# Editing a minibinder against a PPOX class F420-dependent enzyme

The target, a PPOX class F420-dependent enzyme from Anaerolineae: MAKIPNSHRGLLEGPVFVTLVTTMPDGQPQASPVWALLDGDDIIINTAVGRQKDKNLQNNPKTTLVAINPDNPYSYLEVRGEVADRIEDDEQTIDQMAKLYTGNDKYYGTVTPEDQREVRVTYRIRPKKVIAN

The starting 83-residue minibinder: QESPREVMERYLERFRFMAPGQLPPELYERYRDELRRAVERGDEAEFALVLAQAARQAKNPAAFFPPDSDDPFFVRFLARFLQ

This is the structural model for those sequences.
């Protein structure tokens, strides 16, 4: 089990966007920005059911995350990890992320209109290899 | 599959909803009108630029960015904001 060094944990505690890299069915890497938070040594991301990243992670649980310090681009974190859990229909996590990233206690109804609500899914990603610079 | 106009309209709806809490009223109205005009022209590049300018003026710029979008507009919008 790999640990994220204390010096770099802040890059996964908002408001820094994290690049999530997943694998398409044909093997092509797909990269997209996400919000993230830490739960112990695990990285938590949240998305909507049916997004390409959701489909990709269900098909291939291996993933890589990259977080670059916006104030010092030579300081960055690369995490090679694997999905440890998928929790469908979870709005508690996106609300926690909204608090960290925007200051709002709720995601729907403060950050995003209620009529744009989607089913939220949470992924727990367990680090296997951590590279910190 | 969303057309470019549909993407812009979705982001404009989000802007109208959350941006009044993020921007002074005069700036909100100016950016709203500029964004609306970009939609009418079908100018996605102008729309992304104006939206990024608005986000830089916000109390909490992250409110402007959907947390998990994988559409091509989002990447262009984020890139403009970081420049």
């Amino acid at each position: 089990m790999a640990k994220i060094p204390n010096s770099h944990r802040g890059l996964l505690e908002g408001p820094v966007f994290v690049t999530l890299v997943t694998t398409m069915p044909d093997g092509q890497p797909q990269a997209s920005p996400v919000w993230a938070l830490l739960d112990g040594d695990d990285i938590i991301i949240n998305t909507a059911v049916g997004r390409q990243k959701d489909k990709n992670l269900q098909n291939n649980p291996k993933t890589t995350l990259v977080a670059i310090n916006p104030d010092n681009p030579y300081s960055y974190l690369e995490v090679r990890g694997e999905v440890a859990d998928r929790i469908e229909d979870d709005e508690q996590t996106i609300d926690q992320m909204a608090k960290l990233y925007t200051g709002n206690d709720k995601y729907y109804g403060t950050v995003t209109p209620e009529d744009q609500r989607e089913v939220r899914v949470t992924y727990r990603i367990r680090p296997k290899k951590v590279i910190a610079n | 599959q969303e057309s470019p106009r549909e993407v812009m309209e979705r982001y404009l709806e989000r802007f109208r909803f959350m941006a009044p809490g993020q921007l002074p009223p005069e700036l909100y109205e100016r950016y709203r009108d500029e964004l609306r005009r970009a939609v009418e022209r079908g100018d996605e590049a102008e729309f992304a630029l104006v939206l990024a300018q608005a986000a830089r003026q916000a109390k909490n710029p992250a409110a402007f960015f959907p947390p998990d979008s994988d559409d091509p507009f989002f990447v262009r919008f984020l890139a403009r904001f970081l420049q």

The binder's first helix lay against the target loop from Gly109 to Gln116. A binder loop ran past target Tyr101, Thr102, Trp35 and a basic patch of Arg51, Lys53 and Arg120, while its fourth helix rested on target Pro33. All structures and changes in binding described here were computed, and none was checked by measurement.

## 1. F17Y

Binder Phe17, in the first helix, lay along target Gly109 through Pro113. With tyrosine there, predicted binding was essentially unchanged, and the starting design remained the incumbent. Tyr17 hydrogen-bonded to the target's Gly109 backbone but left Val111 and Thr112, perhaps an even trade.

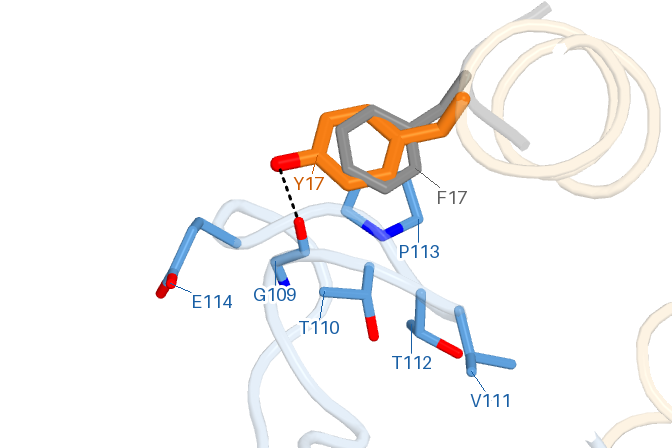
F17Y beside target Gly109 to Glu114, with the old side chain gray, the new one orange and target residues blue. The close-ups each come from a single predicted structure, whose polar contacts are dashed; the text follows the consensus of the predictions, so the two can differ.

## 2. P67F

Binder Pro67, in the loop, touched target Trp35, Ile94 and Tyr107 and shared a backbone hydrogen bond with Trp35. The phenylalanine mutant was a poorer predicted binder. It could not be placed reliably, possibly because the ring lacked room.

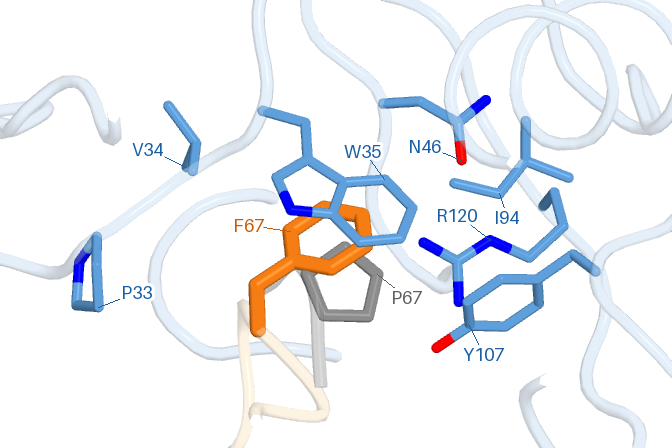
P67F with target Trp35, Ile94 and Tyr107.

## 3. P67W

Tryptophan replaced the same binder proline beside target Trp35 and Tyr107. Predicted binding was reduced. The pose was again uncertain, consistent with a space too tight for aromatic side chains.

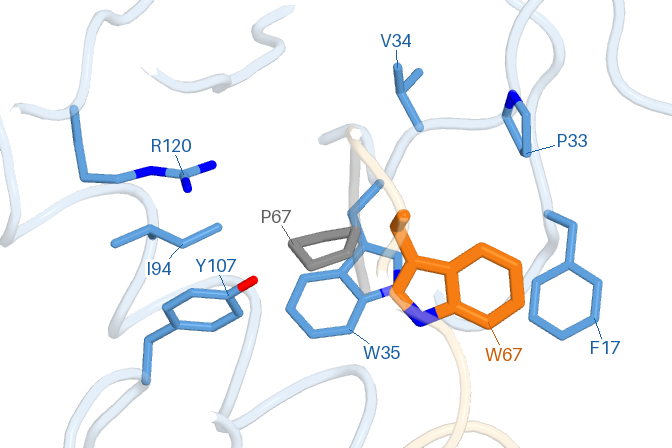
P67W with target Trp35, Ile94 and Tyr107.

## 4. F17V

Valine replaced binder Phe17 and its broad contact with target Gly109 through Pro113. Predicted binding improved, and this mutant became the incumbent. Val17 still touched target Gly109, Thr110 and Pro113, so a compact nonpolar group apparently sufficed.

Elsewhere, binder Pro66 reached target Tyr107 and Pro67 reached Val34, but hydrogen bonds from binder Arg14, Pro67 and Asp68 to target Thr112, Trp35 and Thr47, respectively, disappeared. The contacts did not clearly explain the gain.

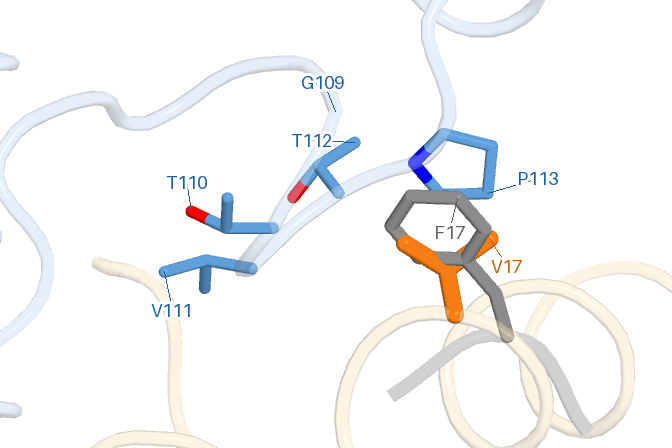
F17V against target Gly109 to Pro113.

## 5. P67I

Binder Pro67, now touching target Val34, Trp35 and Ile94, became isoleucine. The mutant was much less likely to bind, by the model, and had no dependable pose. Branching next to the backbone may have crowded this close approach to the target.

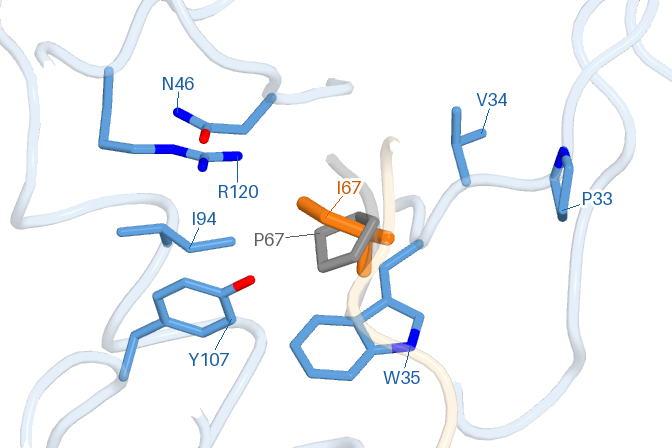
P67I with target Val34, Trp35 and Ile94.

## 6. M18Y

Tyrosine replaced binder Met18, a first-helix residue resting on target Val111. The edit was expected to hurt. No trustworthy complex emerged; a rigid ring may have fitted poorly where flexible methionine could adapt.

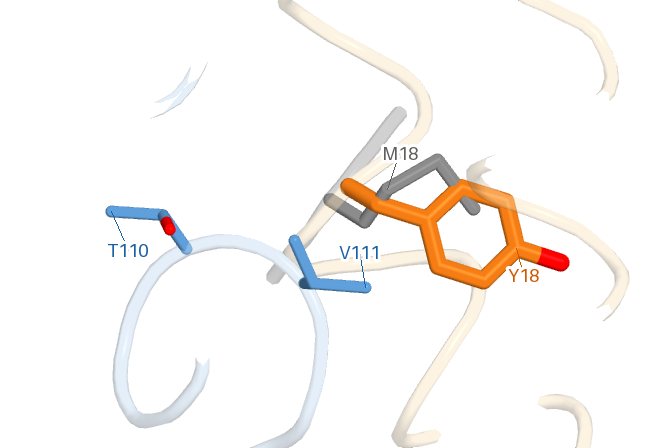
M18Y near target Thr110 and Val111.

## 7. A63V and L78V

Binder Ala63, in the loop, touched target Thr102, and Leu78, in the fourth helix, covered target Phe17 and Pro33. With both changed to valine, predicted binding was sharply reduced and the pose was unresolved. Added bulk at 63 or lost reach at 78 could have been responsible.

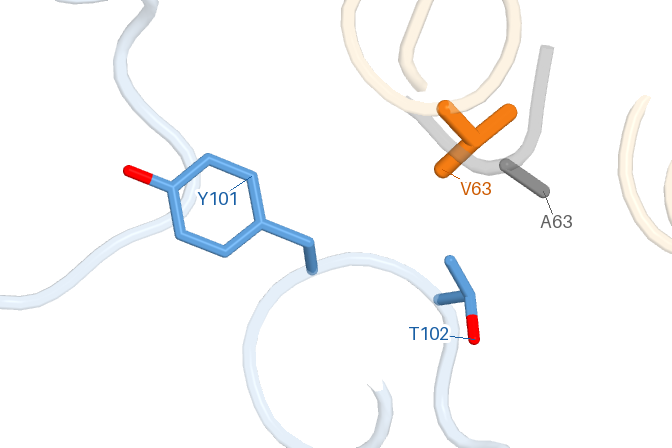
A63V, one edit of the pair, with target Tyr101 and Thr102.

## 8. D70K

Binder Asp70, in the loop, hydrogen-bonded to the backbone of target Gln52. Lysine made a far poorer predicted binder, with no reliable placement. The edit removed a hydrogen-bond acceptor and probably brought positive charge too near target Arg51 and Lys53.

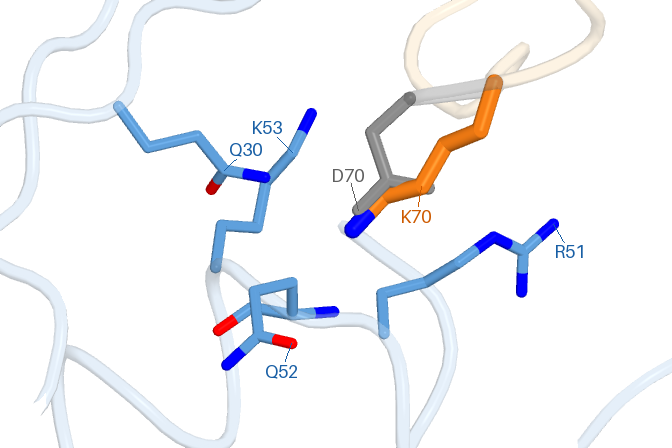
D70K with target Arg51, Gln52 and Lys53.

## 9. M18Y and L78F

Aromatic rings replaced binder Met18, on target Val111, and Leu78, on target Phe17 and Pro33. The pair was expected to hurt severely, and its pose was uncertain. M18Y alone had cost less, suggesting that Phe78 added a misfit of its own.

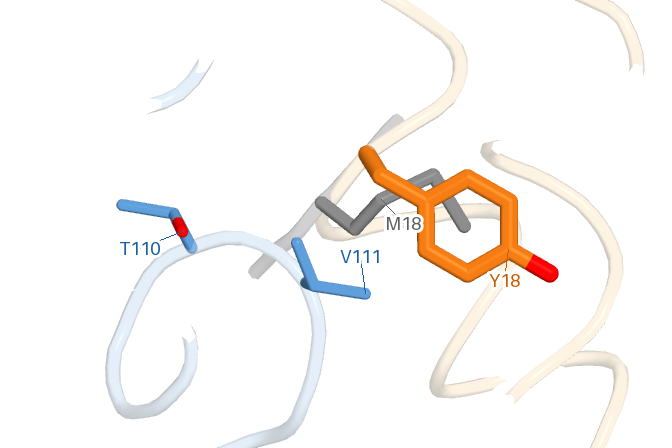
M18Y, one edit of the pair, near target Thr110 and Val111.

## 10. E13D and M18A

Two first-helix side chains were shortened: binder Glu13, which touched target Pro113, and Met18, which touched Val111. The result was a better predicted binder and the new incumbent. Asp13 sat near the like-charged target Asp115, and Ala18 only grazed Thr110 and Val111.

The hydrogen bonds lost with F17V returned, although binder Pro66, Pro67 and Leu78 slipped off target Tyr107, Val34 and Pro33, respectively. Less bulk may have let the binder settle differently, but neither edit could be credited separately.

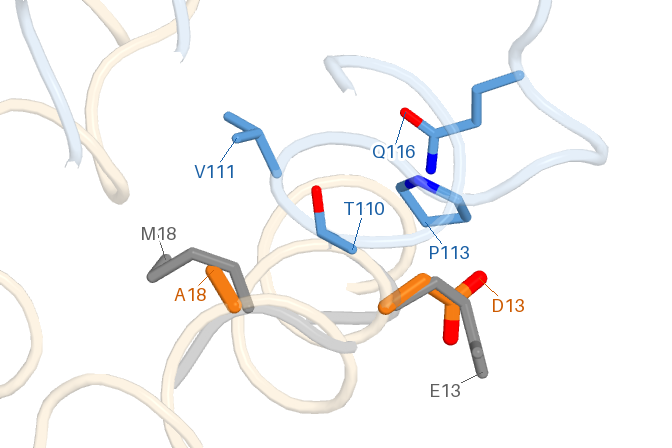
E13D and M18A with target Thr110, Val111, Pro113 and Gln116.

## 11. P67G

Glycine replaced binder Pro67, which lay against target Trp35 and Tyr107 and bonded to the Trp35 backbone. Predicted binding improved, making this the incumbent. Gly67 kept that bond and added a backbone hydrogen bond to target Tyr107. Glycine offers minimal bulk and a backbone NH that proline lacks, which may explain why it suited a spot where larger residues did not.

Binder Arg14 also gained contacts with target Val111 and Thr112. Binder Asp68 formed a salt bridge with target Lys53, while losing hydrogen bonds to Ala48 and Lys53.

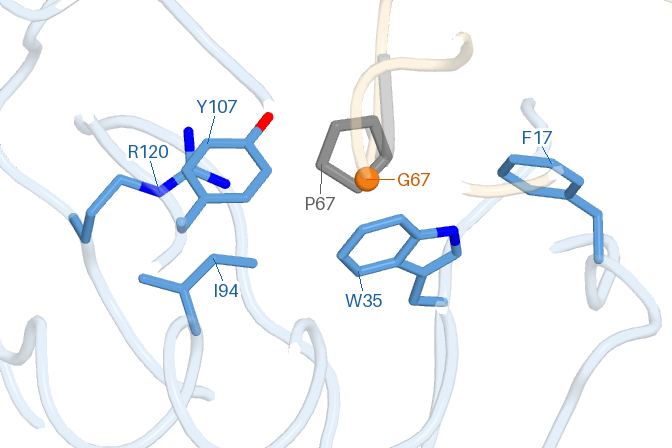
P67G with target Trp35, Ile94 and Tyr107.

## 12. N60H

Binder Asn60, in the loop, touched target Thr102 and hydrogen-bonded to its backbone. Histidine was expected to help, and the mutant took over as incumbent. His60 stayed against Thr102 without the hydrogen bond, and binder Asp68 gained packing on target Arg51. The ring may have covered the threonine better, though the contacts left the cause unclear.

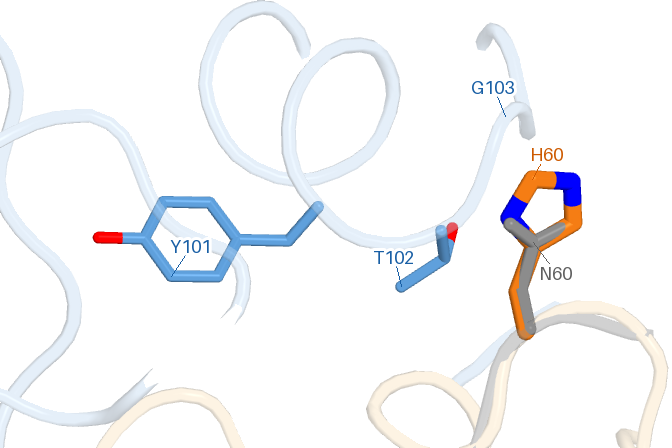
N60H with target Tyr101, Thr102 and Gly103.

## 13. A63Y

Tyrosine replaced binder Ala63 against target Thr102. By the model, this mutant was far less likely to bind. Tyr63 kept that contact and hydrogen-bonded to target Asn104, but binder Asp68 lost packing on target Val34 and Arg51 and its backbone bond to Arg51. The ring probably nudged the loop away from more valuable contacts.

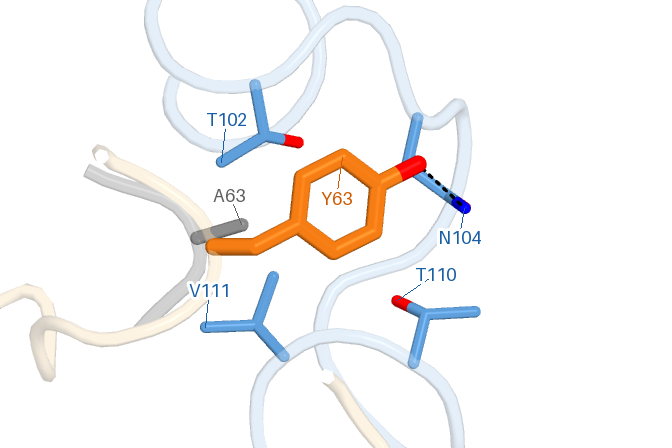
A63Y with target Thr102 and Asn104.

## 14. V17D

Binder Val17, by now touching only target Pro113, became aspartate. Predicted binding was greatly reduced. Asp17 still met Pro113, while binder Asp68 lost its packing on target Arg51. Pressing a carboxylate against nonpolar proline likely cost it water without supplying a polar partner.

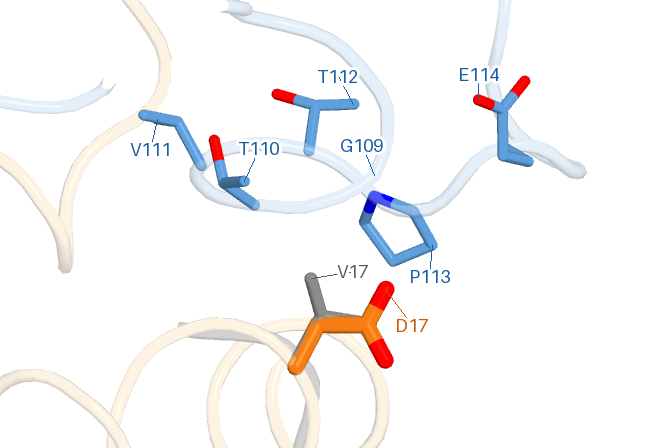
V17D beside target Gly109 to Glu114.

## 15. D68S and L78P

Binder Asp68 touched target Val34, hydrogen-bonded to Thr47 and formed salt bridges with Arg51, Lys53 and Arg120; binder Leu78 covered target Phe17 and Pro33. Changing them to serine and proline gave a much poorer predicted binder with no credible pose. Serine removed the charge and proline may have disrupted the fourth helix, but the effects could not be separated.

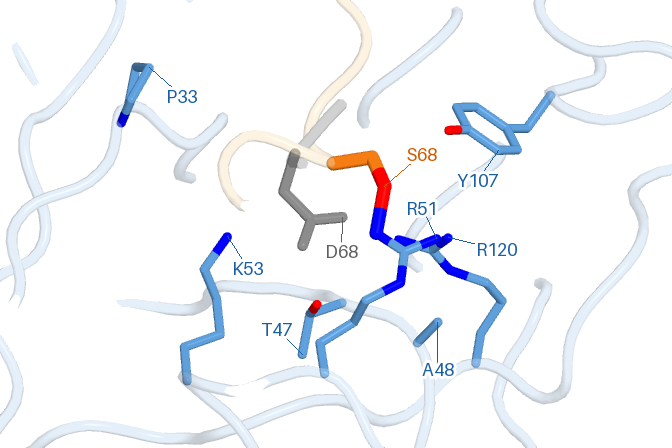
D68S, one edit of the pair, with target Thr47, Arg51, Lys53 and Arg120.

## 16. F65K

Lysine replaced binder Phe65, a loop residue lying against target Phe17. The edit was expected to hurt badly, and the complex could not be modelled with confidence. A charged, flexible chain was presumably a poor substitute for ring-to-ring packing.

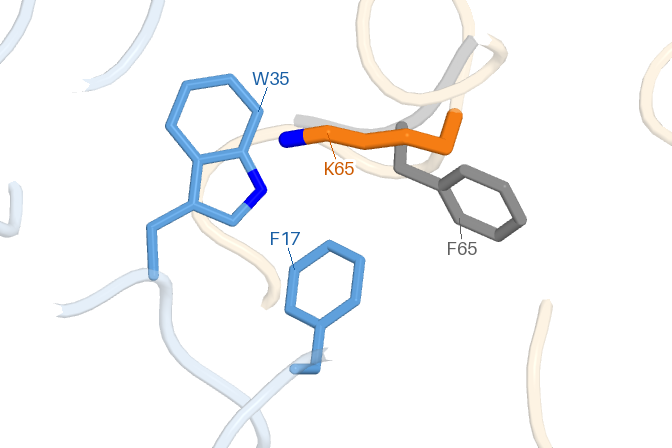
F65K near target Phe17 and Trp35, with the mutant laid onto the earlier design's pose.

## 17. D68V

Valine replaced binder Asp68 amid target Thr47, Arg51, Lys53 and Arg120. Predicted binding was strongly reduced, and no convincing pose remained. Valine cannot form salt bridges, so this single edit pointed to the carboxylate as an anchor.

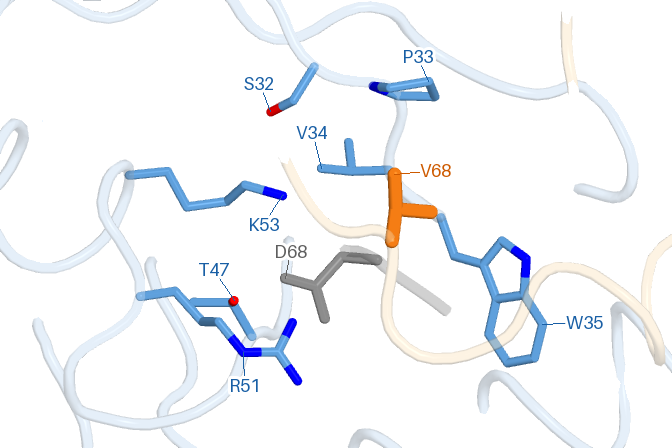
D68V with target Val34, Thr47, Arg51 and Lys53.

## The final design

Mutant 12 was the best overall, carrying E13D, F17V, M18A, N60H and P67G. It was a far better predicted binder than the start, with a confidently modelled interface.

Its sequence: QESPREVMERYLDRFRVAAPGQLPPELYERYRDELRRAVERGDEAEFALVLAQAARQAKHPAAFFPGDSDDPFFVRFLARFLQ

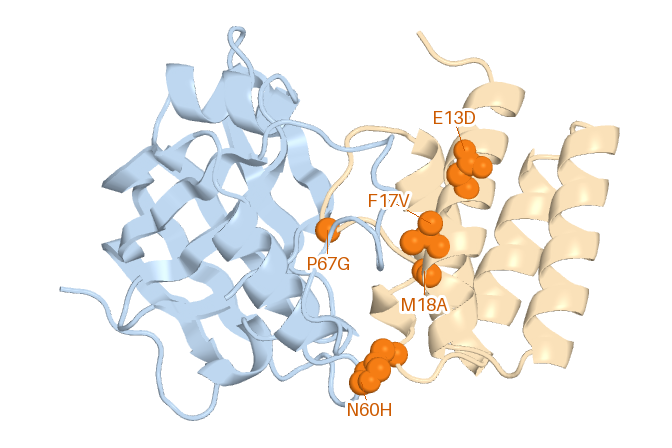
The final complex, with the target pale blue, the binder pale orange and side chains differing from the start as orange spheres.

## What this target wants

The predictions favored a binder loop that lay close to the target, with aspartates at 68 and 70 facing the basic patch and glycine at 67 bonding to target Trp35 and Tyr107. They also favored histidine at 60 and small alanine at 63 against target Thr102, and aromatic Phe65 on target Phe17.

In the binder's first helix, compact nonpolar Val17 suited target Pro113, while Arg14 hydrogen-bonded to target Val111 and Thr112. Asp13 and Ala18 were favored only as a pair. Binder Phe74 and Leu78 covered target Phe17 and Pro33, though Phe74 was never varied and Leu78 never alone.

The predictions argued against bulk at binder positions 18, 63 and 67, acid at 17, lysine at 65 or 70, and loss of the carboxylate at 68. An extra hydrogen bond did not by itself improve predicted binding.